Sequence preferences of a minibinder against a ferritin-like diiron protein

The target is a ferritin-like diiron domain-containing protein from Piscirickettsiaceae, possibly a single domain of it. Its site is a helical surface that combines hydrophobic patches with acidic side chains, amides and an arginine.

Target sequence: MRYQPRMQGSVMPGSAAYPSFAHTDVATTHSRILGFLGRALSLELSAGQHYLAQASLAKFRHEIPYAQAFITLANEEFQHANQITDRMVAQGALPAGSVLAPSEASHNIVEALNSCEVREIALIQLYDEAAQFCHNMGAMEDFGLFSQLLAEEQAQLNRVRGWLAEYFEQFGQSRQPTRGFV

Starting binder sequence: MSKKELNKLAVRIHKLSVDVILKSIEELEDILSKAKKLMEKIEANGGDKVLYNFIKRHYDEAKYKYDRKR

The structures here are predictions, and every judgment about binding is computed from their interfaces rather than measured. The binder has 70 residues, so all residues numbered above 100 belong to the target. It meets the site with its first helix, a loop and its third helix. Each candidate is made from, and compared with, the best design so far, called the template.

The first candidate mutates phenylalanine 54 to tryptophan in the third helix, where the phenyl ring lies against the target's Leu164 and Phe168. It comes out far behind in the prediction. Tryptophan keeps both partners and adds Ala165, so no lost contact explains the result; the larger ring may fit the space poorly.

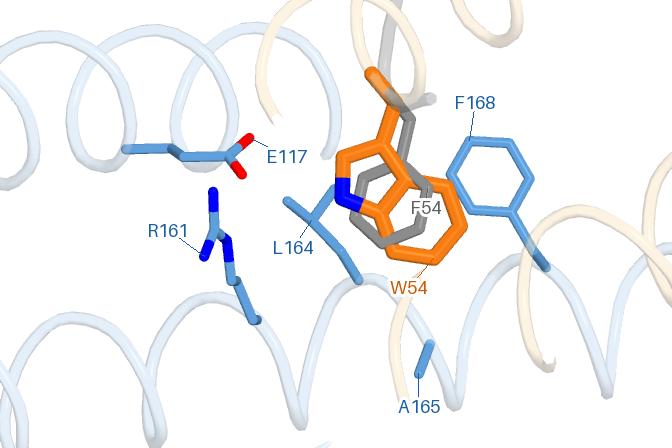
Phenylalanine 54 to tryptophan near Leu164, Ala165 and Phe168, with the old side chain gray, the new one orange and target residues blue. Only one of the repeated predictions is pictured each time, with dashes for its possible hydrogen bonds; a bond that most other predictions lack is treated as absent in the text.

In the loop, leucine 22 to aspartate replaces a residue with no lasting target contact. The mutation is predicted to stabilize the complex and enters the template. Asp22 only grazes Gln154, but neighboring Ile21 now reaches Ile124, which suggests an indirect benefit through the seating of the loop.

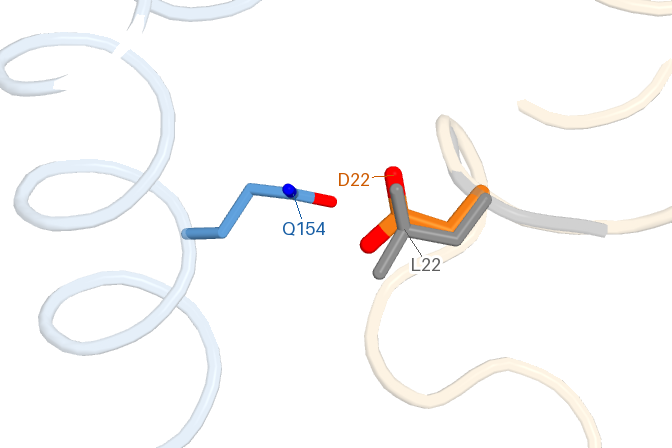
Leucine 22 to aspartate beside the target's Gln154.

Aspartate 22 to glutamate then lengthens the side chain that grazes Gln154. The prediction is essentially unchanged, and aspartate stays. Glutamate makes the same marginal contact, so the length of the acid seems unimportant.

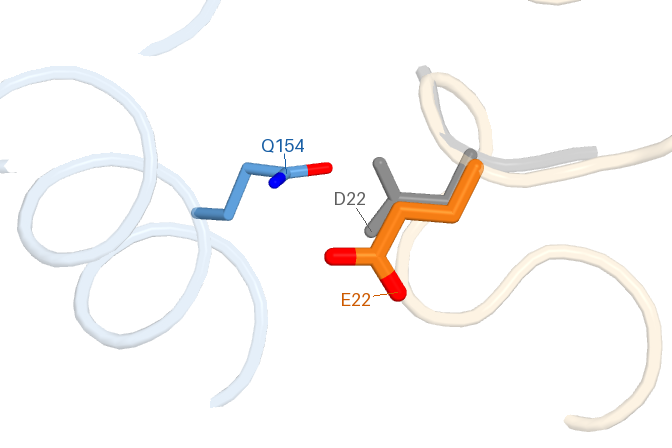
Aspartate 22 to glutamate beside the target's Gln154.

The next candidate combines lysine 3 to glutamine with tyrosine 64 to tryptophan. Lys3, in the first helix, touches Gly172, while Tyr64, in the third, rests on Gln125 and hydrogen-bonds to its backbone. The pair comes out ahead in the prediction, and both are kept. Gln3 has no persistent partner, and Trp64 gives up the hydrogen bond but covers Gln125 and Asp128. Broader packing may help, although neither mutation is isolated.

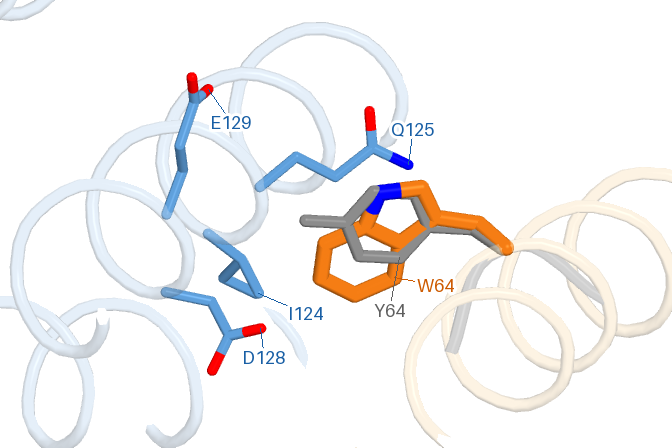
Tyrosine 64 to tryptophan near the target's Ile124, Gln125 and Asp128.

Histidine 14 to asparagine and isoleucine 21 to arginine are tried together. His14, in the first helix, lies against Arg161 and Ala165, and Ile21 contacts Ile124, Asp128, Leu150 and Gln154. This candidate is predicted to destabilize the complex. Asn14 scarcely reaches its partners, Arg21 retains only Leu150 and Gln154, and the hydrogen bonds from Asp19 to Asn158 and Arg68 to Gln132 disappear. Poorer packing at either position could be responsible.

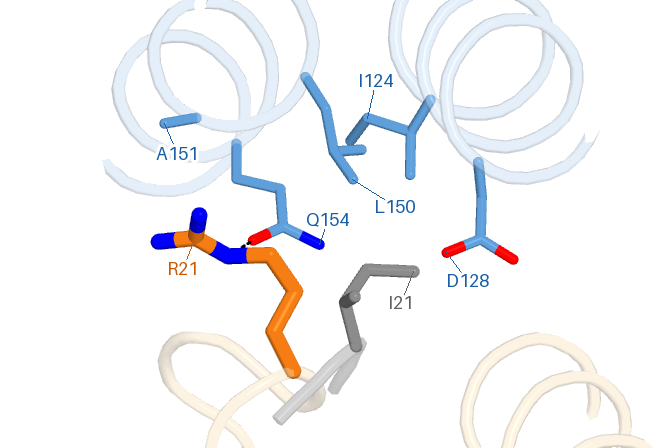
Isoleucine 21 to arginine among the target's Ile124, Asp128, Leu150 and Gln154.

Another candidate pairs aspartate 19 to serine with leucine 51 to methionine. Asp19, in the loop, touches Gln154 and hydrogen-bonds to Asn158, while Leu51, in the third helix, meets Phe168. The prediction puts it far behind. Met51 still meets Phe168, but Ser19 loses the hydrogen bond and most of its contact with Gln154, and Val11 parts from Ala165. A loosened loop is plausible, though methionine may share the blame.

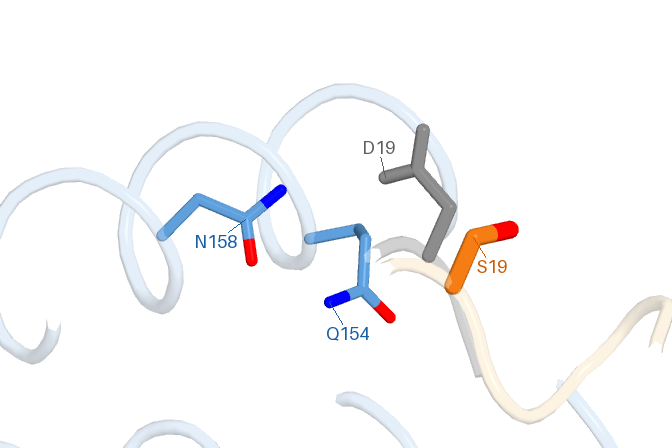
Aspartate 19 to serine near the target's Gln154 and Asn158.

Aspartate 22 to glutamate, at the edge of Gln154, returns alongside arginine 68 to lysine. From the third helix, Arg68 forms a salt bridge with Asp128, touches Glu129 and hydrogen-bonds to Gln132. The candidate comes out about level in the prediction and is not adopted. Lys68 loses Glu129 but preserves both polar interactions, which may be what matters here.

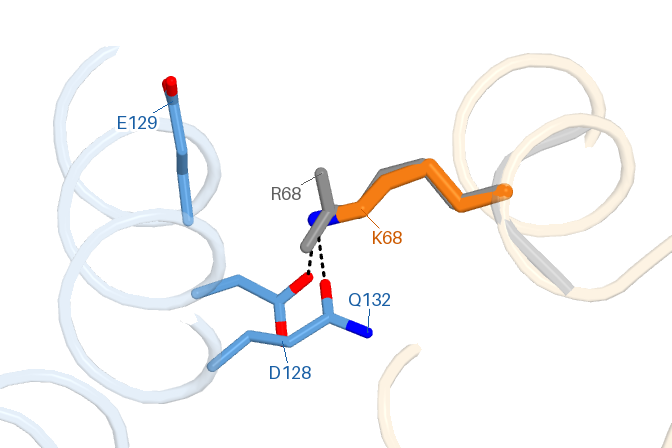
Arginine 68 to lysine near the target's Asp128, Glu129 and Gln132.

Phenylalanine 54 to asparagine and glutamate 61 to alanine alter two third-helix residues, one lying on Leu164 and Phe168, the other salt-bridged to Arg161. Together they are predicted to destabilize the complex greatly. Asn54 keeps Phe168 and hydrogen-bonds to Glu117 but leaves Leu164, while Ala61 makes only glancing contacts and Val11 loses Ala165. The new interactions, including a hydrogen bond from His58 to Arg161, apparently cannot offset these losses.

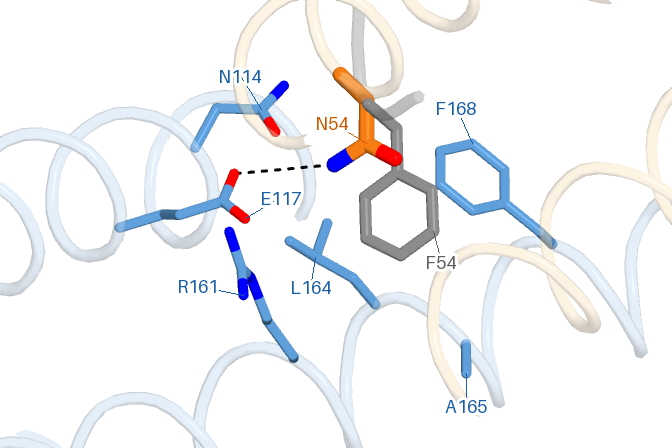
Phenylalanine 54 to asparagine near the target's Glu117, Leu164 and Phe168.

Asparagine 7 to tyrosine is combined with histidine 58 to tryptophan. Asn7, in the first helix, touches Phe168 and hydrogen-bonds to its backbone, and His58, in the third, leans on Arg161. This candidate falls far behind in the prediction. Tyr7 keeps the contact without the bond, Trp58 hardly meets Arg161, and His14 loses Ala165. Either large ring may be hard to accommodate.

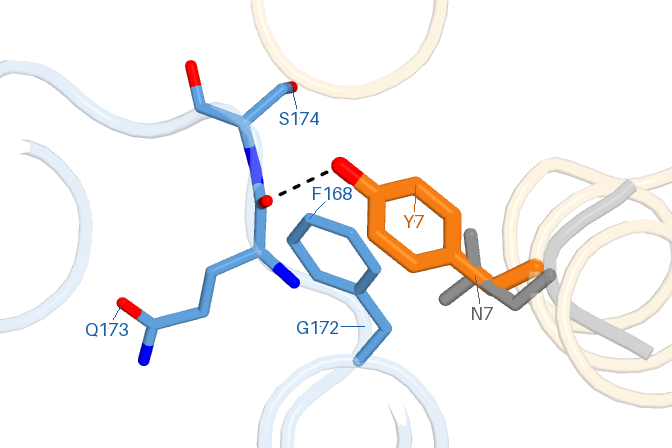
Asparagine 7 to tyrosine near the target's Phe168, Gly172 and Gln173.

Histidine 58 to arginine, on its own, changes that same neighbor of Arg161. It is predicted to destabilize the complex. Arg58 gains a salt bridge with Glu117 but remains against Arg161, where repulsion between the positive charges, perhaps with the added length, may outweigh the gain.

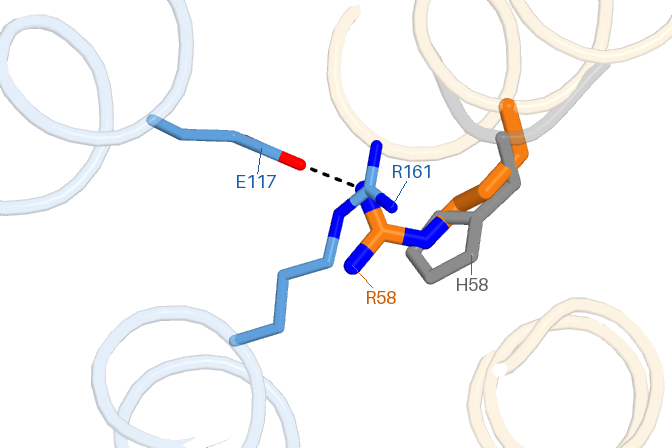
Histidine 58 to arginine near the target's Glu117 and Arg161.

The following candidate carries valine 20 to glutamine and arginine 57 to lysine. Val20, in the loop, brushes Gln154, while Arg57, in the third helix, hydrogen-bonds to Asn114 and forms a salt bridge with Glu117. In the prediction it comes out far behind. Lys57 keeps the bridge but loses Asn114, and Gln20 only skims Gln154 and Arg161. These modest changes do not readily explain so large a decline.

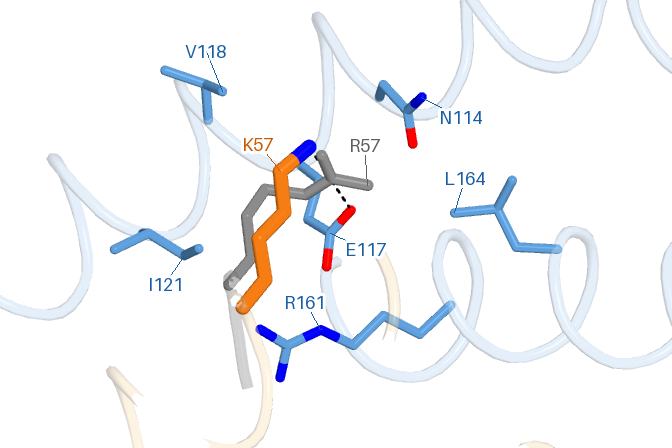
Arginine 57 to lysine near the target's Asn114 and Glu117.

Leucine 51 to glycine and phenylalanine 54 to tyrosine both affect residues beside Phe168, with Phe54 also touching Leu164. A large destabilization is predicted. Tyr54 retains both partners, whereas Gly51 all but loses Phe168. Glycine removes hydrophobic surface and tends to weaken helices, but the added hydroxyl of tyrosine could also be costly.

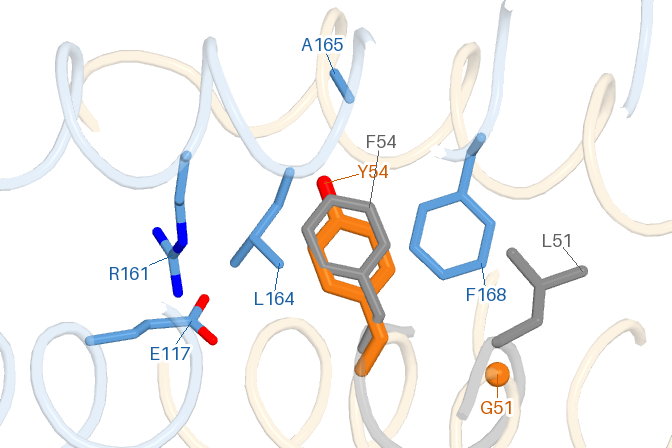
Phenylalanine 54 to tyrosine and leucine 51 to glycine near the target's Leu164 and Phe168.

Isoleucine 21 to leucine is paired with glutamate 61 to threonine. Ile21 sits among Ile124, Asp128, Leu150 and Gln154, and Glu61 forms the salt bridge with Arg161. The candidate comes out ahead in the prediction and becomes the template. Leu21 keeps every partner except Asp128, and Thr61 hydrogen-bonds to Arg161. New backbone hydrogen bonds link Asp19 to Asn158 and Val20 to Gln154, and His14 reaches Gly162. The two mutations together appear to seat the loop more closely.

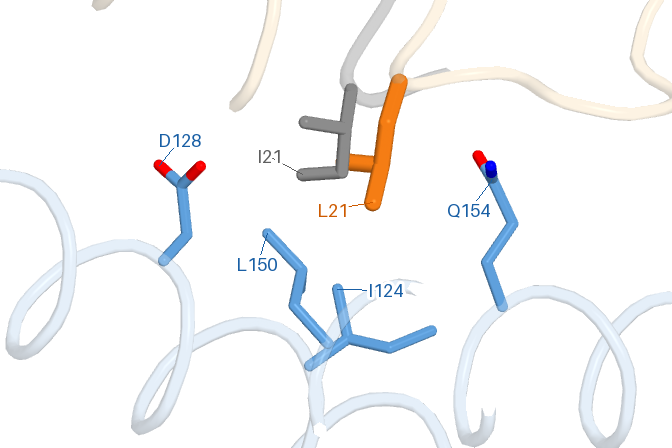
Isoleucine 21 to leucine among the target's Ile124, Asp128, Leu150 and Gln154.

Aspartate 19 to asparagine removes the charge from the loop residue that touches Gln154 and bonds to Asn158. Predicted stability hardly moves, and Asp19 stays. Asparagine reproduces these contacts, which, beside the earlier serine candidate, suggests that shape and hydrogen bonding matter more than charge.

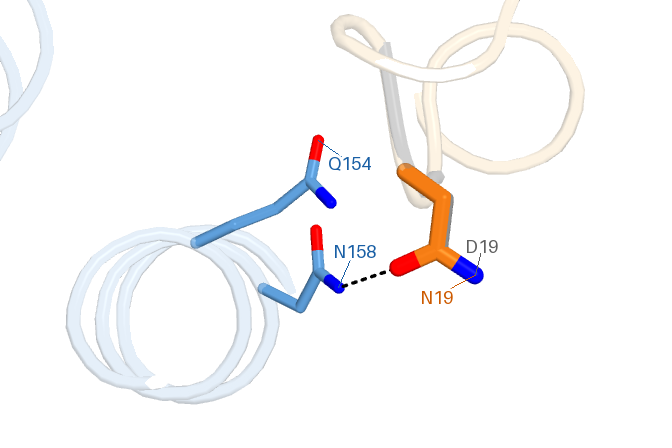
Aspartate 19 to asparagine near the target's Gln154 and Asn158.

Arginine 57 to lysine is now tried alone, at a residue that engages Asn114 and Glu117 and has a backbone hydrogen bond with Arg161. It comes out roughly even in the prediction, so arginine remains. Lysine keeps the salt bridge and the bond with Arg161, and hydrogen-bonds to the backbone of Asn114, although Phe54 loses contact with Arg161. This tolerance points toward Gln20 as the earlier liability, though the template has since changed.

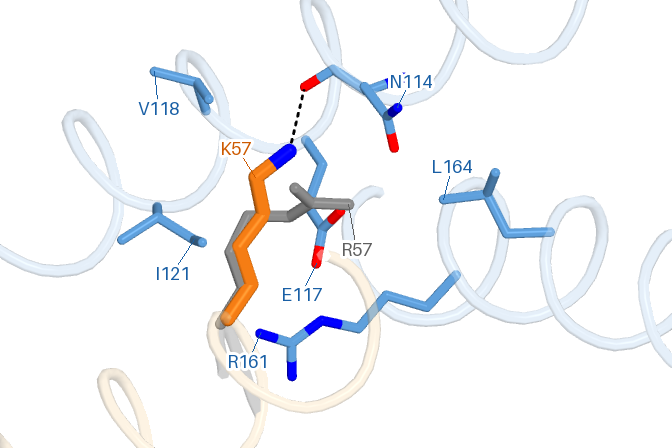
Arginine 57 to lysine near the target's Asn114, Glu117 and Arg161.

Threonine 61 to aspartate replaces a hydrogen-bond partner of Arg161 with an acid. The mutation is predicted to destabilize the complex. Asp61 forms a salt bridge with Arg161, but the recently gained backbone bonds of Asp19 and Val20 vanish, as does the contact of His14 with Gly162. Threonine thus seems to permit an overall fit worth more than the charge pair.

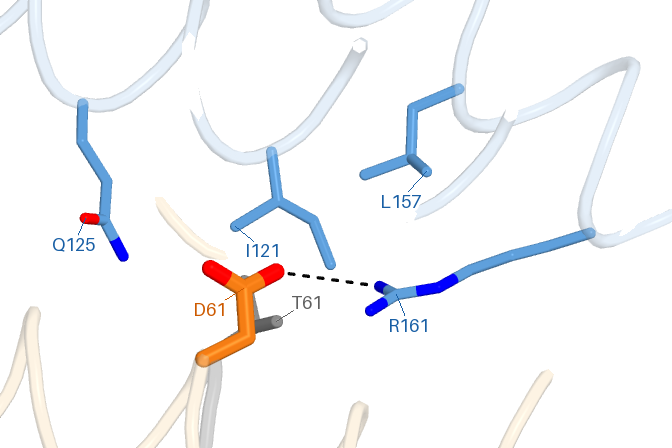
Threonine 61 to aspartate near the target's Ile121, Gln125 and Arg161.

The best design carries lysine 3 to glutamine, isoleucine 21 to leucine, leucine 22 to aspartate, glutamate 61 to threonine and tyrosine 64 to tryptophan. It comes out far ahead of the starting binder in the prediction, and its interface is modelled with confidence.

Final binder sequence: MSQKELNKLAVRIHKLSVDVLDKSIEELEDILSKAKKLMEKIEANGGDKVLYNFIKRHYDTAKWKYDRKR

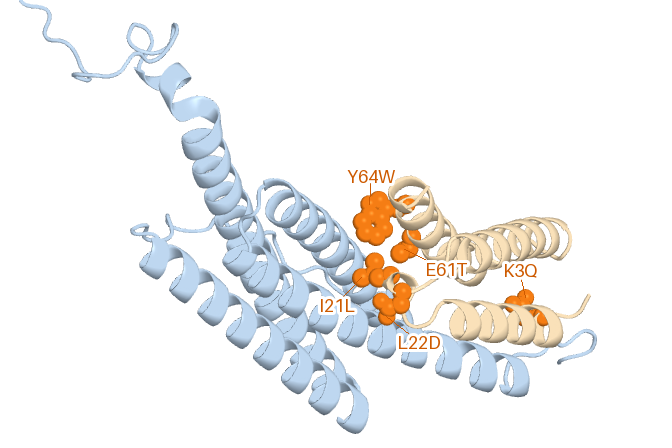
The final complex, with the target pale blue, the binder pale orange and side chains that differ from the start as orange spheres.

Overall, the predictions favor hydrophobic cover for the target's Leu164 and Phe168 patch, supplied by Val50, Leu51 and Phe54, with Asn7 bonding to the backbone there and Val11 and His14 lying along Ala165. In the loop they favor aspartate or asparagine at 19 for Asn158, an aliphatic residue at 21 for Ile124 and Leu150, and either acid at 22. Along the third helix they accept arginine or lysine at 57 and 68, opposite Glu117 and Asp128, and prefer His58 and Thr61 beside Arg161. Tryptophan at 64 is supported only as part of a pair.

The predictions disfavor tryptophan at 54, arginine at 58 and aspartate at 61, even though each adds a contact or a salt bridge. Less certainly, the paired mutations warn against shrinking positions 14, 19, 51 or 54, placing large rings at 7 or 58, or introducing polar groups at 20, 21 or 54.